Q: The target is a bacterial HicB family protein: MKKQHAFTAIIEHEGDGYTALCPELDIASQGDSVERARKNLTEAIELFFEAASETEIQKRLHEV

The starting nanobody, numbered sequentially along its chain, is: QWQLVESGGGLVQAGGSLRLSCTASGFRLSDFPMGWYRQTAGNEREWVALITSGGTTIYADSVKGRFTISRDNAKNTVYLQMNSLKPEDTAVYYCTALEKDENGRIKVAYWGQGTPVTVSS

Computed backbone of the complex, before any changes:
Amino acid sequence: MKKQHAFTAIIEHEGDGYTALCPELDIASQGDSVERARKNLTEAIELFFEAASETEIQKRLHEV
Amino acid sequence: QWQLVESGGGLVQAGGSLRLSCTASGFRLSDFPMGWYRQTAGNEREWVALITSGGTTIYADSVKGRFTISRDNAKNTVYLQMNSLKPEDTAVYYCTALEKDENGRIKVAYWGQGTPVTVSS
């Protein structure tokens, strides 16, 4: 079976909105609500996995 | 009919800056995730930057902190601001539009013609 990854979302209130950070992948998003910031982060993560090379993905995950 | 046209490439000294532009015709950029890829001679195209339809930006580690992708929907144009350029950034840069297929897989749907960038040491 392939190993599944759980990703962290750190959400902070900043200014008039929210930021969401996935530290494992170094991807950050913003939204005017917690839910929108989280959704935007998920979309960016999905695009990263489709666009990035396998080498870059492994470097960010730090798995050996 | 559907075209992406890049511009702004050229010869620049290491440490310099360039701004690439990519204008779409035949479709609206705001409907798609947009990206920049680059290709060095004899190698496959590699991802550089993406901007989601929701405006979230992501970058390859090799360019993070130096390159900025942005979008101007009124001009139907996406930009790549390239700062602190290195000789390793020498490549042909391609603008892309991406879309999901019916299975949720994301693929490049459209490629521009490419704009060459040369960074001399």
């Amino acid at each position: 079976m392939k190993k599944q990854h759980a990703f962290t979302a750190i959400i902070e209130h900043e200014g008039d909105g929210y930021t969401a950070l996935c530290p494992e992948l170094d991807i950050a998003s913003q939204g005017d609500s917690v839910e929108r910031a989280r959704k935007n982060l998920t979309e960016a993560i999905e695009l990263f996995f489709e666009a990035a090379s396998e080498t870059e993905i492994q470097k960010r995950l730090h798995e050996v | 009919q559907w075209q992406l046209v890049e511009s702004g490439g050229g010869l620049v000294q290491a440490g310099g800056s360039l701004r690439l532009s990519c204008t779409a015709s035949g479709f609206r950029l705001s409907d798609f995730p947009m990206g920049w890829y680059r290709q060095t001679a004899g190698n496959e195209r590699e991802w550089v930057a993406l901007i989601t339809s929701g405006g979230t930006t992501i970058y390859a580690d090799s360019v993070k902190g130096r390159f900025t992708i942005s979008r101007d929907n009124a001009k139907n144009t996406v930009y790549l601001q390239m700062n602190s350029l290195k000789p390793e950034d020498t490549a042909v840069y391609y603008c892309t539009a991406l879309e999901k297929d019916e299975n949720g897989r994301i693929k490049v749907a459209y490629w521009g013609q490419g704009t060459p960038v040369t960074v001399s040491s």

A: Nothing here is measured in a lab; structures and outcomes alike are computed predictions.

Q: How does the binder fare with P33A in CDR1 and L50I in CDR2?

A: It probably matches the starting design, which is kept. Both positions touch the target's helical L47 before and after, so this nonpolar contact seems to tolerate modest changes in shape.

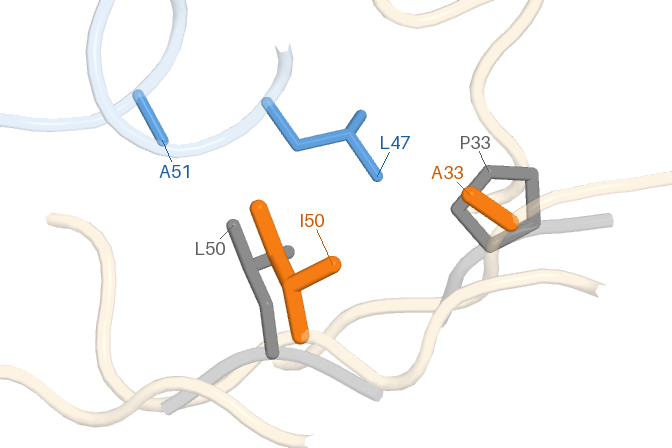
Binder swaps P33A and L50I beside target L47 and A51, with old side chains gray, new ones orange and target residues blue. Throughout, dashed lines are the polar contacts of just the one model drawn; the text counts only contacts that most of the models share.

Q: What's the binding outcome of S53T in CDR2?

A: No meaningful shift is predicted, so serine stays. It has no steady target contact here, whereas threonine hydrogen-bonds to the target's helical E43 through both backbone and side chain. The added bonds bring no evident benefit.

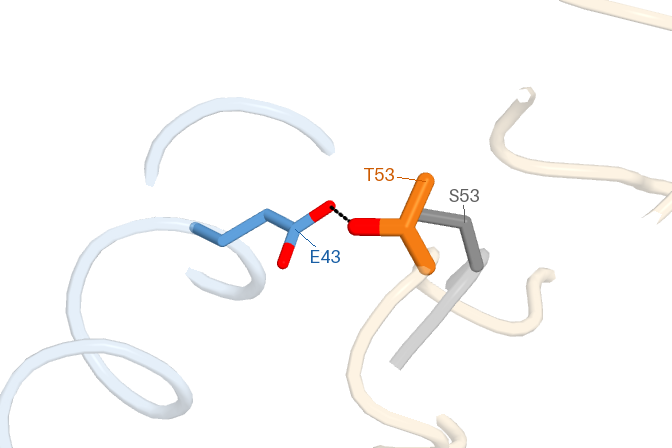
Binder swap S53T beside target E43.

Q: Are L50M, T52E and T56I in CDR2, with K100I in CDR3, expected to enhance or reduce affinity?

A: They are expected to reduce it greatly, and are dropped. The original residues touch target S29, A44 and L47, and binder K100 forms a salt bridge with target E46. The variant cannot be placed reliably, so its contacts are unknown. Removing a positive charge and adding a negative one beside an acidic helix may be to blame.

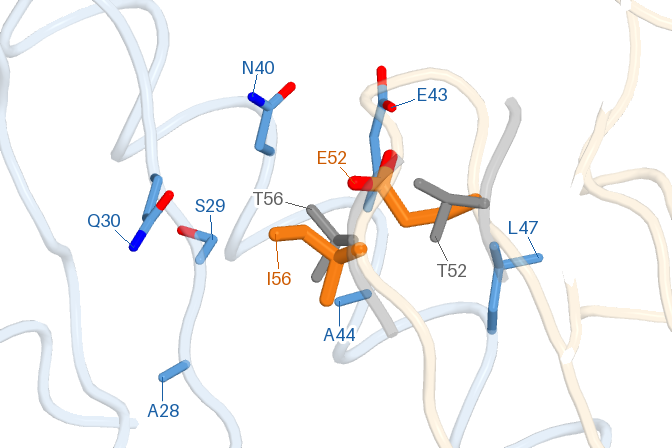
Binder swaps T56I and T52E near target S29, E43, A44 and L47.

Q: How does I58T in CDR2 compare with the best design so far?

A: It probably underperforms, so isoleucine stays. That side chain lies against target I27, L47 and F48, a hydrophobic patch spanning strand and helix. The variant has no trustworthy bound structure, but smaller, more polar threonine plausibly suits this patch less well.

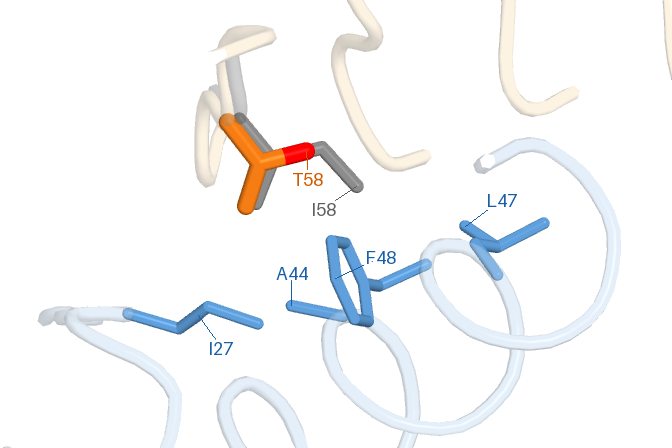
Binder swap I58T near target I27, A44, L47 and F48.

Q: What happens to binding with T52H, T57L and Y59K in CDR2, plus R105L in CDR3?

A: No real change is predicted, and none is kept. Binder H52 retains target L47, trades A44 for N40 and E43, and hydrogen-bonds to E43. Binder positions 57 and 105 lose only glancing contacts. Position 59 still bonds to target R60 through its backbone, which needs no particular side chain.

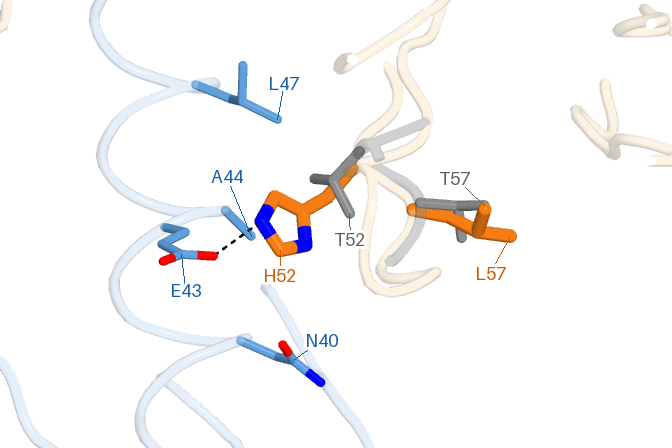
Binder swaps T52H and T57L with target N40, E43, A44 and L47.

Q: Should P33N with Y59W raise or lower affinity?

A: Neither is expected, so the starting design stands. Binder N33 still touches target L47, and binder W59 keeps the backbone bond to target R60. Elsewhere, binder T52 leaves target L47, and binder K64 is no longer near the similarly charged target R60.

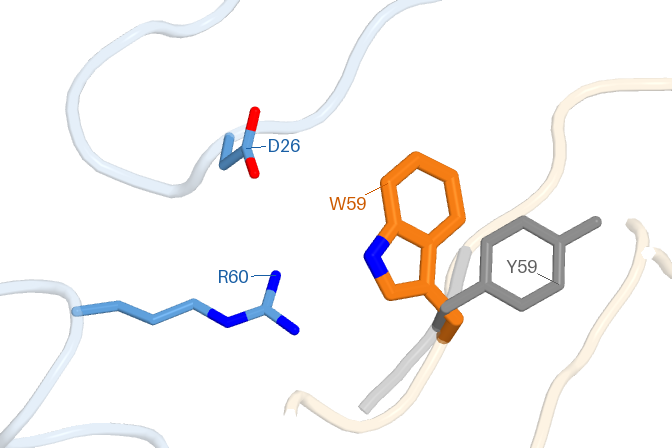
Binder swap Y59W near target D26 and R60.

Q: How do K100R and I106F, both in CDR3, affect the binder?

A: This variant probably outperforms the start, and becomes the best design so far. Arginine preserves the salt bridge to target E46. Phenylalanine covers target E43, E46 and L47, where isoleucine covers E46, L47 and E50, and binder K107 gains a salt bridge to target E50. The broad ring may fit the helix better, though neither swap is tested alone.

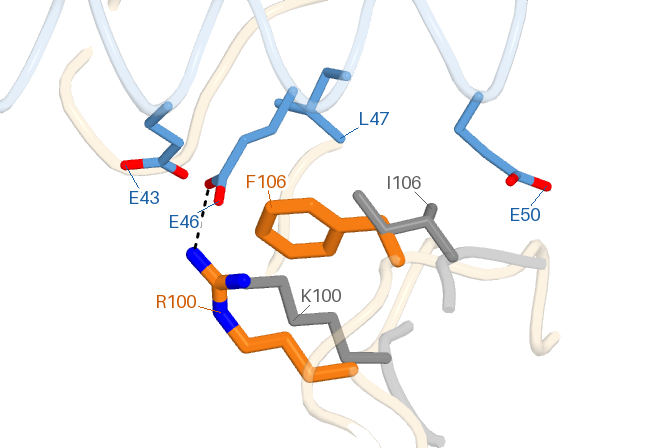
Binder swaps I106F and K100R beside target E43, E46, L47 and E50.

Q: What's the outcome of combining P33V, L50W, G54R and F106H, across all three CDRs?

A: A large predicted reduction in binding, so all are discarded. Binder V33 and W50 still touch target L47, but R54 brings a positive charge near target R36. Binder H106 hydrogen-bonds to target E50 while giving up phenylalanine's contacts with E43 and E46, and binder T52 loses target A44 and L47. Repulsion and disturbed packing could both contribute.

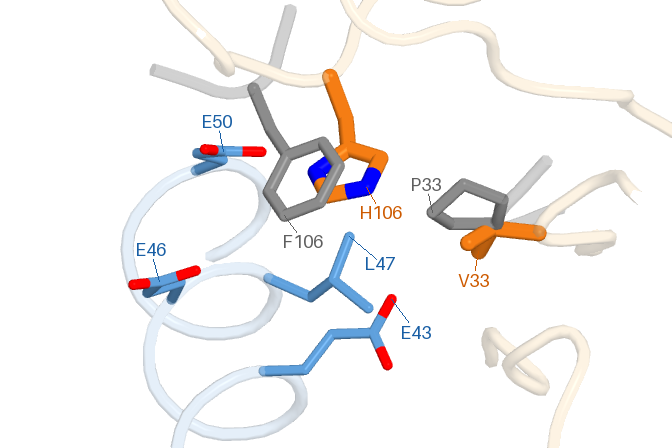
Binder swaps F106H and P33V near target E43, E46, L47 and E50.

Q: Are T52S and G55A in CDR2, with L98F and K107R in CDR3, expected to enhance or reduce affinity?

A: They are expected to enhance it, and all four carry forward. Binder F98 reaches beyond leucine's contact with target L47 to E50 and A51. Binder S52 keeps only target E43, losing A44 and L47, while binder G54 gains a backbone bond to E43. Binder A55 makes no steady contact, and R107 only grazes target E50 in place of the salt bridge. Wider coverage by the ring is a plausible cause, but is not isolated.

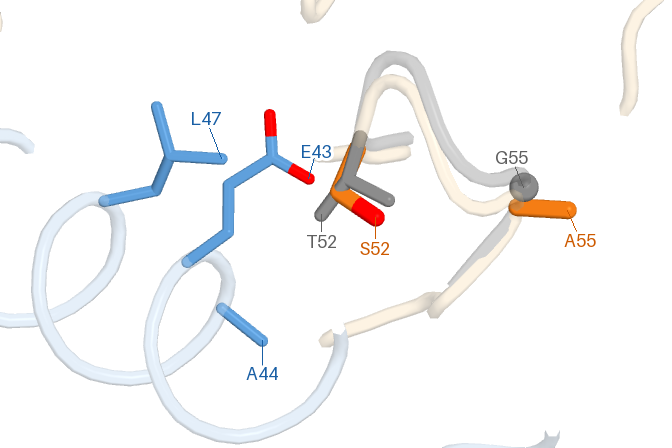
Binder swaps T52S and G55A with target E43, A44 and L47.

Q: How does T56Q in CDR2 compare with that design?

A: It probably does worse, and is dropped. Threonine hydrogen-bonds to target S29 on the strand and touches A44 on the helix. The longer glutamine reaches target N40 and the backbone of Q30 but leaves A44, and binder G54 loses its bond to target E43. A compact side chain may fit better here.

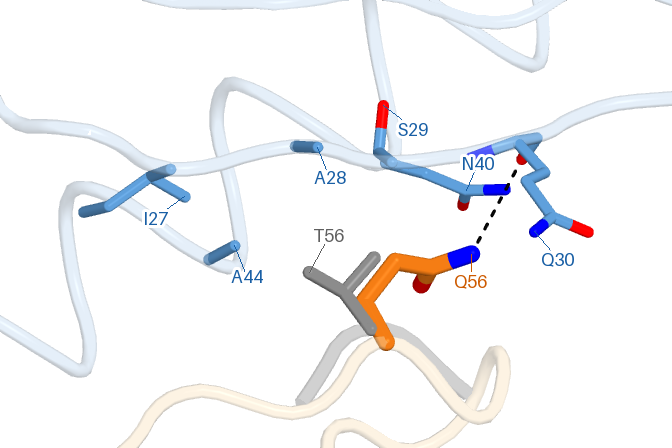
Binder swap T56Q near target S29, Q30, N40 and A44.

Q: What does S53H do to binding?

A: No meaningful shift is predicted, and serine remains. In the current design, serine hydrogen-bonds to target E43. Histidine bonds to the same residue through its backbone, which may compensate.

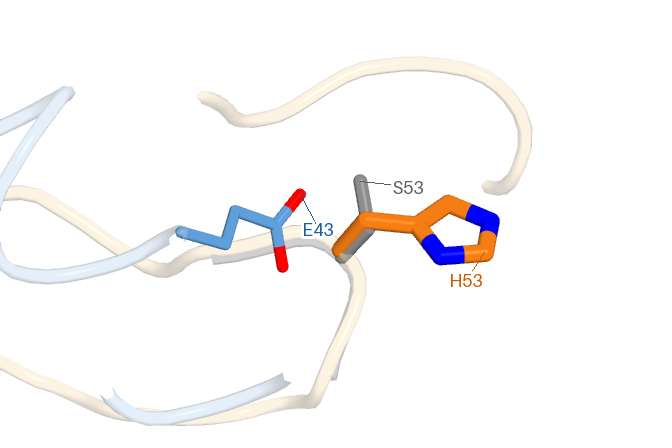
Binder swap S53H beside target E43.

Q: Should I58F with F106N strengthen or weaken binding?

A: The pair is expected to weaken it, and is not kept. Binder F58 retains isoleucine's partners and adds target L47. Binder N106 hydrogen-bonds to target E50 but no longer covers E43 and E46, and binder S53 loses its bond to target E43. Losing the ring at 106 may be costly, though extra bulk at 58 could also matter.

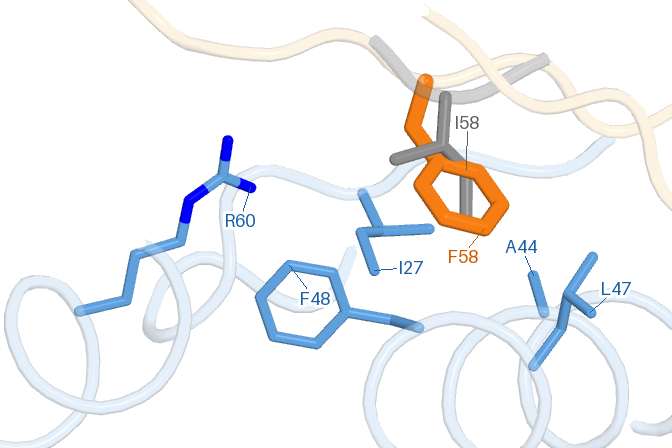
Binder swap I58F near target I27, A44, L47 and F48.

Q: How does the binder fare with S52D and F106M?

A: It probably falls far below the best design so far, which stays. Aspartate touches target E43 as serine does, but puts two negative charges together. Methionine keeps only target L47 among the ring's partners, and binder G54 loses its bond to target E43. Repulsion and reduced coverage are both plausible causes.

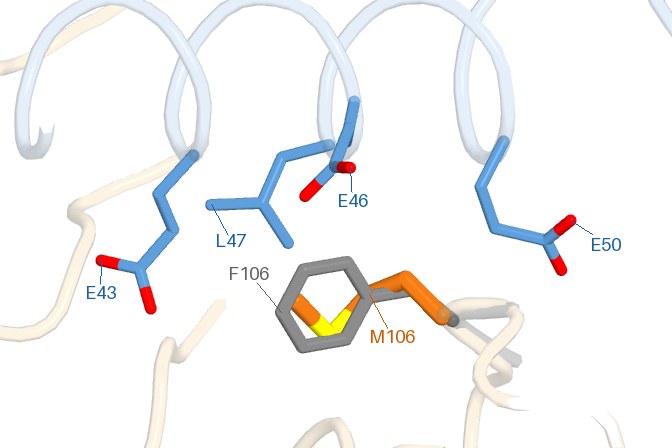
Binder swap F106M beside target E43, E46, L47 and E50.

Q: What's the binding outcome of T56V?

A: A predicted improvement, making this the best design so far. Valine has nearly threonine's shape, with a methyl replacing the hydroxyl. It gives up the hydrogen bond to target S29 yet still rests against S29 and A44, suggesting that a snug nonpolar fit matters more than that bond.

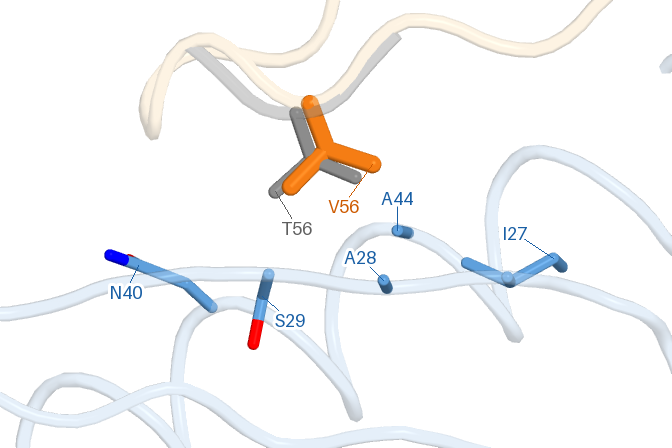
Binder swap T56V near target S29 and A44.

Q: Are S53Y and V56S in CDR2, with R107N and V108H in CDR3, expected to enhance or reduce affinity?

A: They are expected to reduce it sharply, and are discarded. Binder Y53 touches target E43 without serine's hydrogen bond, and binder S56 loses target A44. Binder R107, which forms a salt bridge to target E50 in the current design, gives way to an asparagine that only brushes it. Binder H108 makes fuller contact with E50, apparently too little to offset these losses.

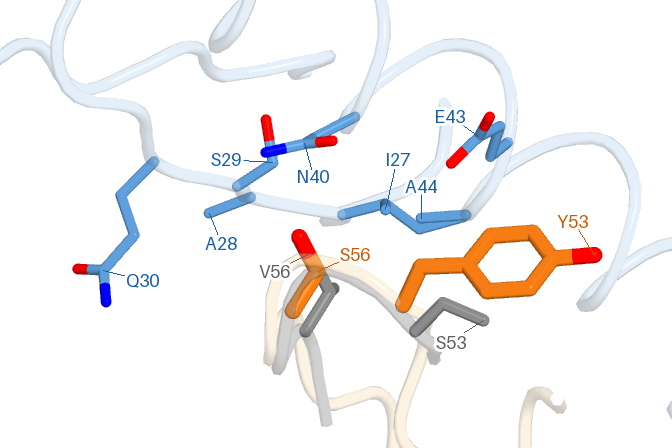
Binder swaps V56S and S53Y near target S29, E43 and A44.

Q: How do S30G in CDR1, S53T and A55G in CDR2, and E99R in CDR3 affect the binder?

A: The variant probably matches the best design so far, and is not adopted. Binder positions 30, 55 and 99 have no steady target contact before or after, and T53 preserves serine's hydrogen bond to target E43.

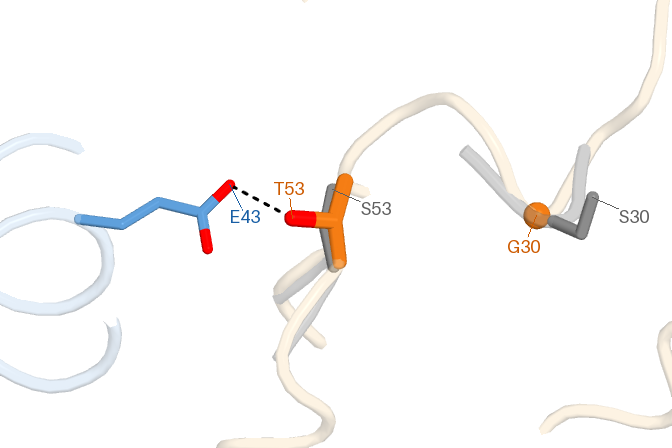
Binder swaps S53T and S30G with target E43.

Q: Which design is best overall?

A: The one carrying T52S, G55A, T56V, L98F, K100R, I106F and K107R. It is predicted to bind far better than the start, with moderate confidence in the modelled interface.

Its sequence is: QWQLVESGGGLVQAGGSLRLSCTASGFRLSDFPMGWYRQTAGNEREWVALISSGAVTIYADSVKGRFTISRDNAKNTVYLQMNSLKPEDTAVYYCTAFERDENGRFRVAYWGQGTPVTVSS

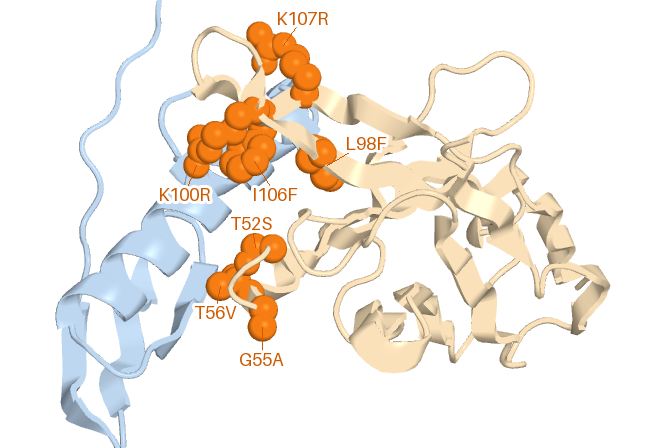
The whole final complex, with the target pale blue, the binder pale orange and side chains that differ from the start as orange spheres.

Q: What does this target want from a binder?

A: The predictions favor nonpolar coverage of the target helix around A44, L47, F48 and A51, and of the neighboring strand. Binder P33, framework W47, L50, V56 and I58 supply much of it, and single swaps support compact valine at 56 and hydrophobic isoleucine at 58. Aromatic rings at binder 98 and 106 also appear favored, though both arrive alongside other swaps.

Polar contacts surround that core. Binder R100 and R107 pair with target E46 and E50, while binder S53 and the G54 backbone hydrogen-bond to target E43. Binder D61 and K64, never varied, form salt bridges with target R60 and D26. Binder 59 uses its backbone and seems tolerant.

The predictions disfavor glutamine at binder 56 and threonine at 58. Combined swaps also argue, less directly, against an acid at binder 52 near target E43, arginine at binder 54 near target R36, and replacing binder F106 with a polar or flexible side chain, even when it adds hydrogen bonds.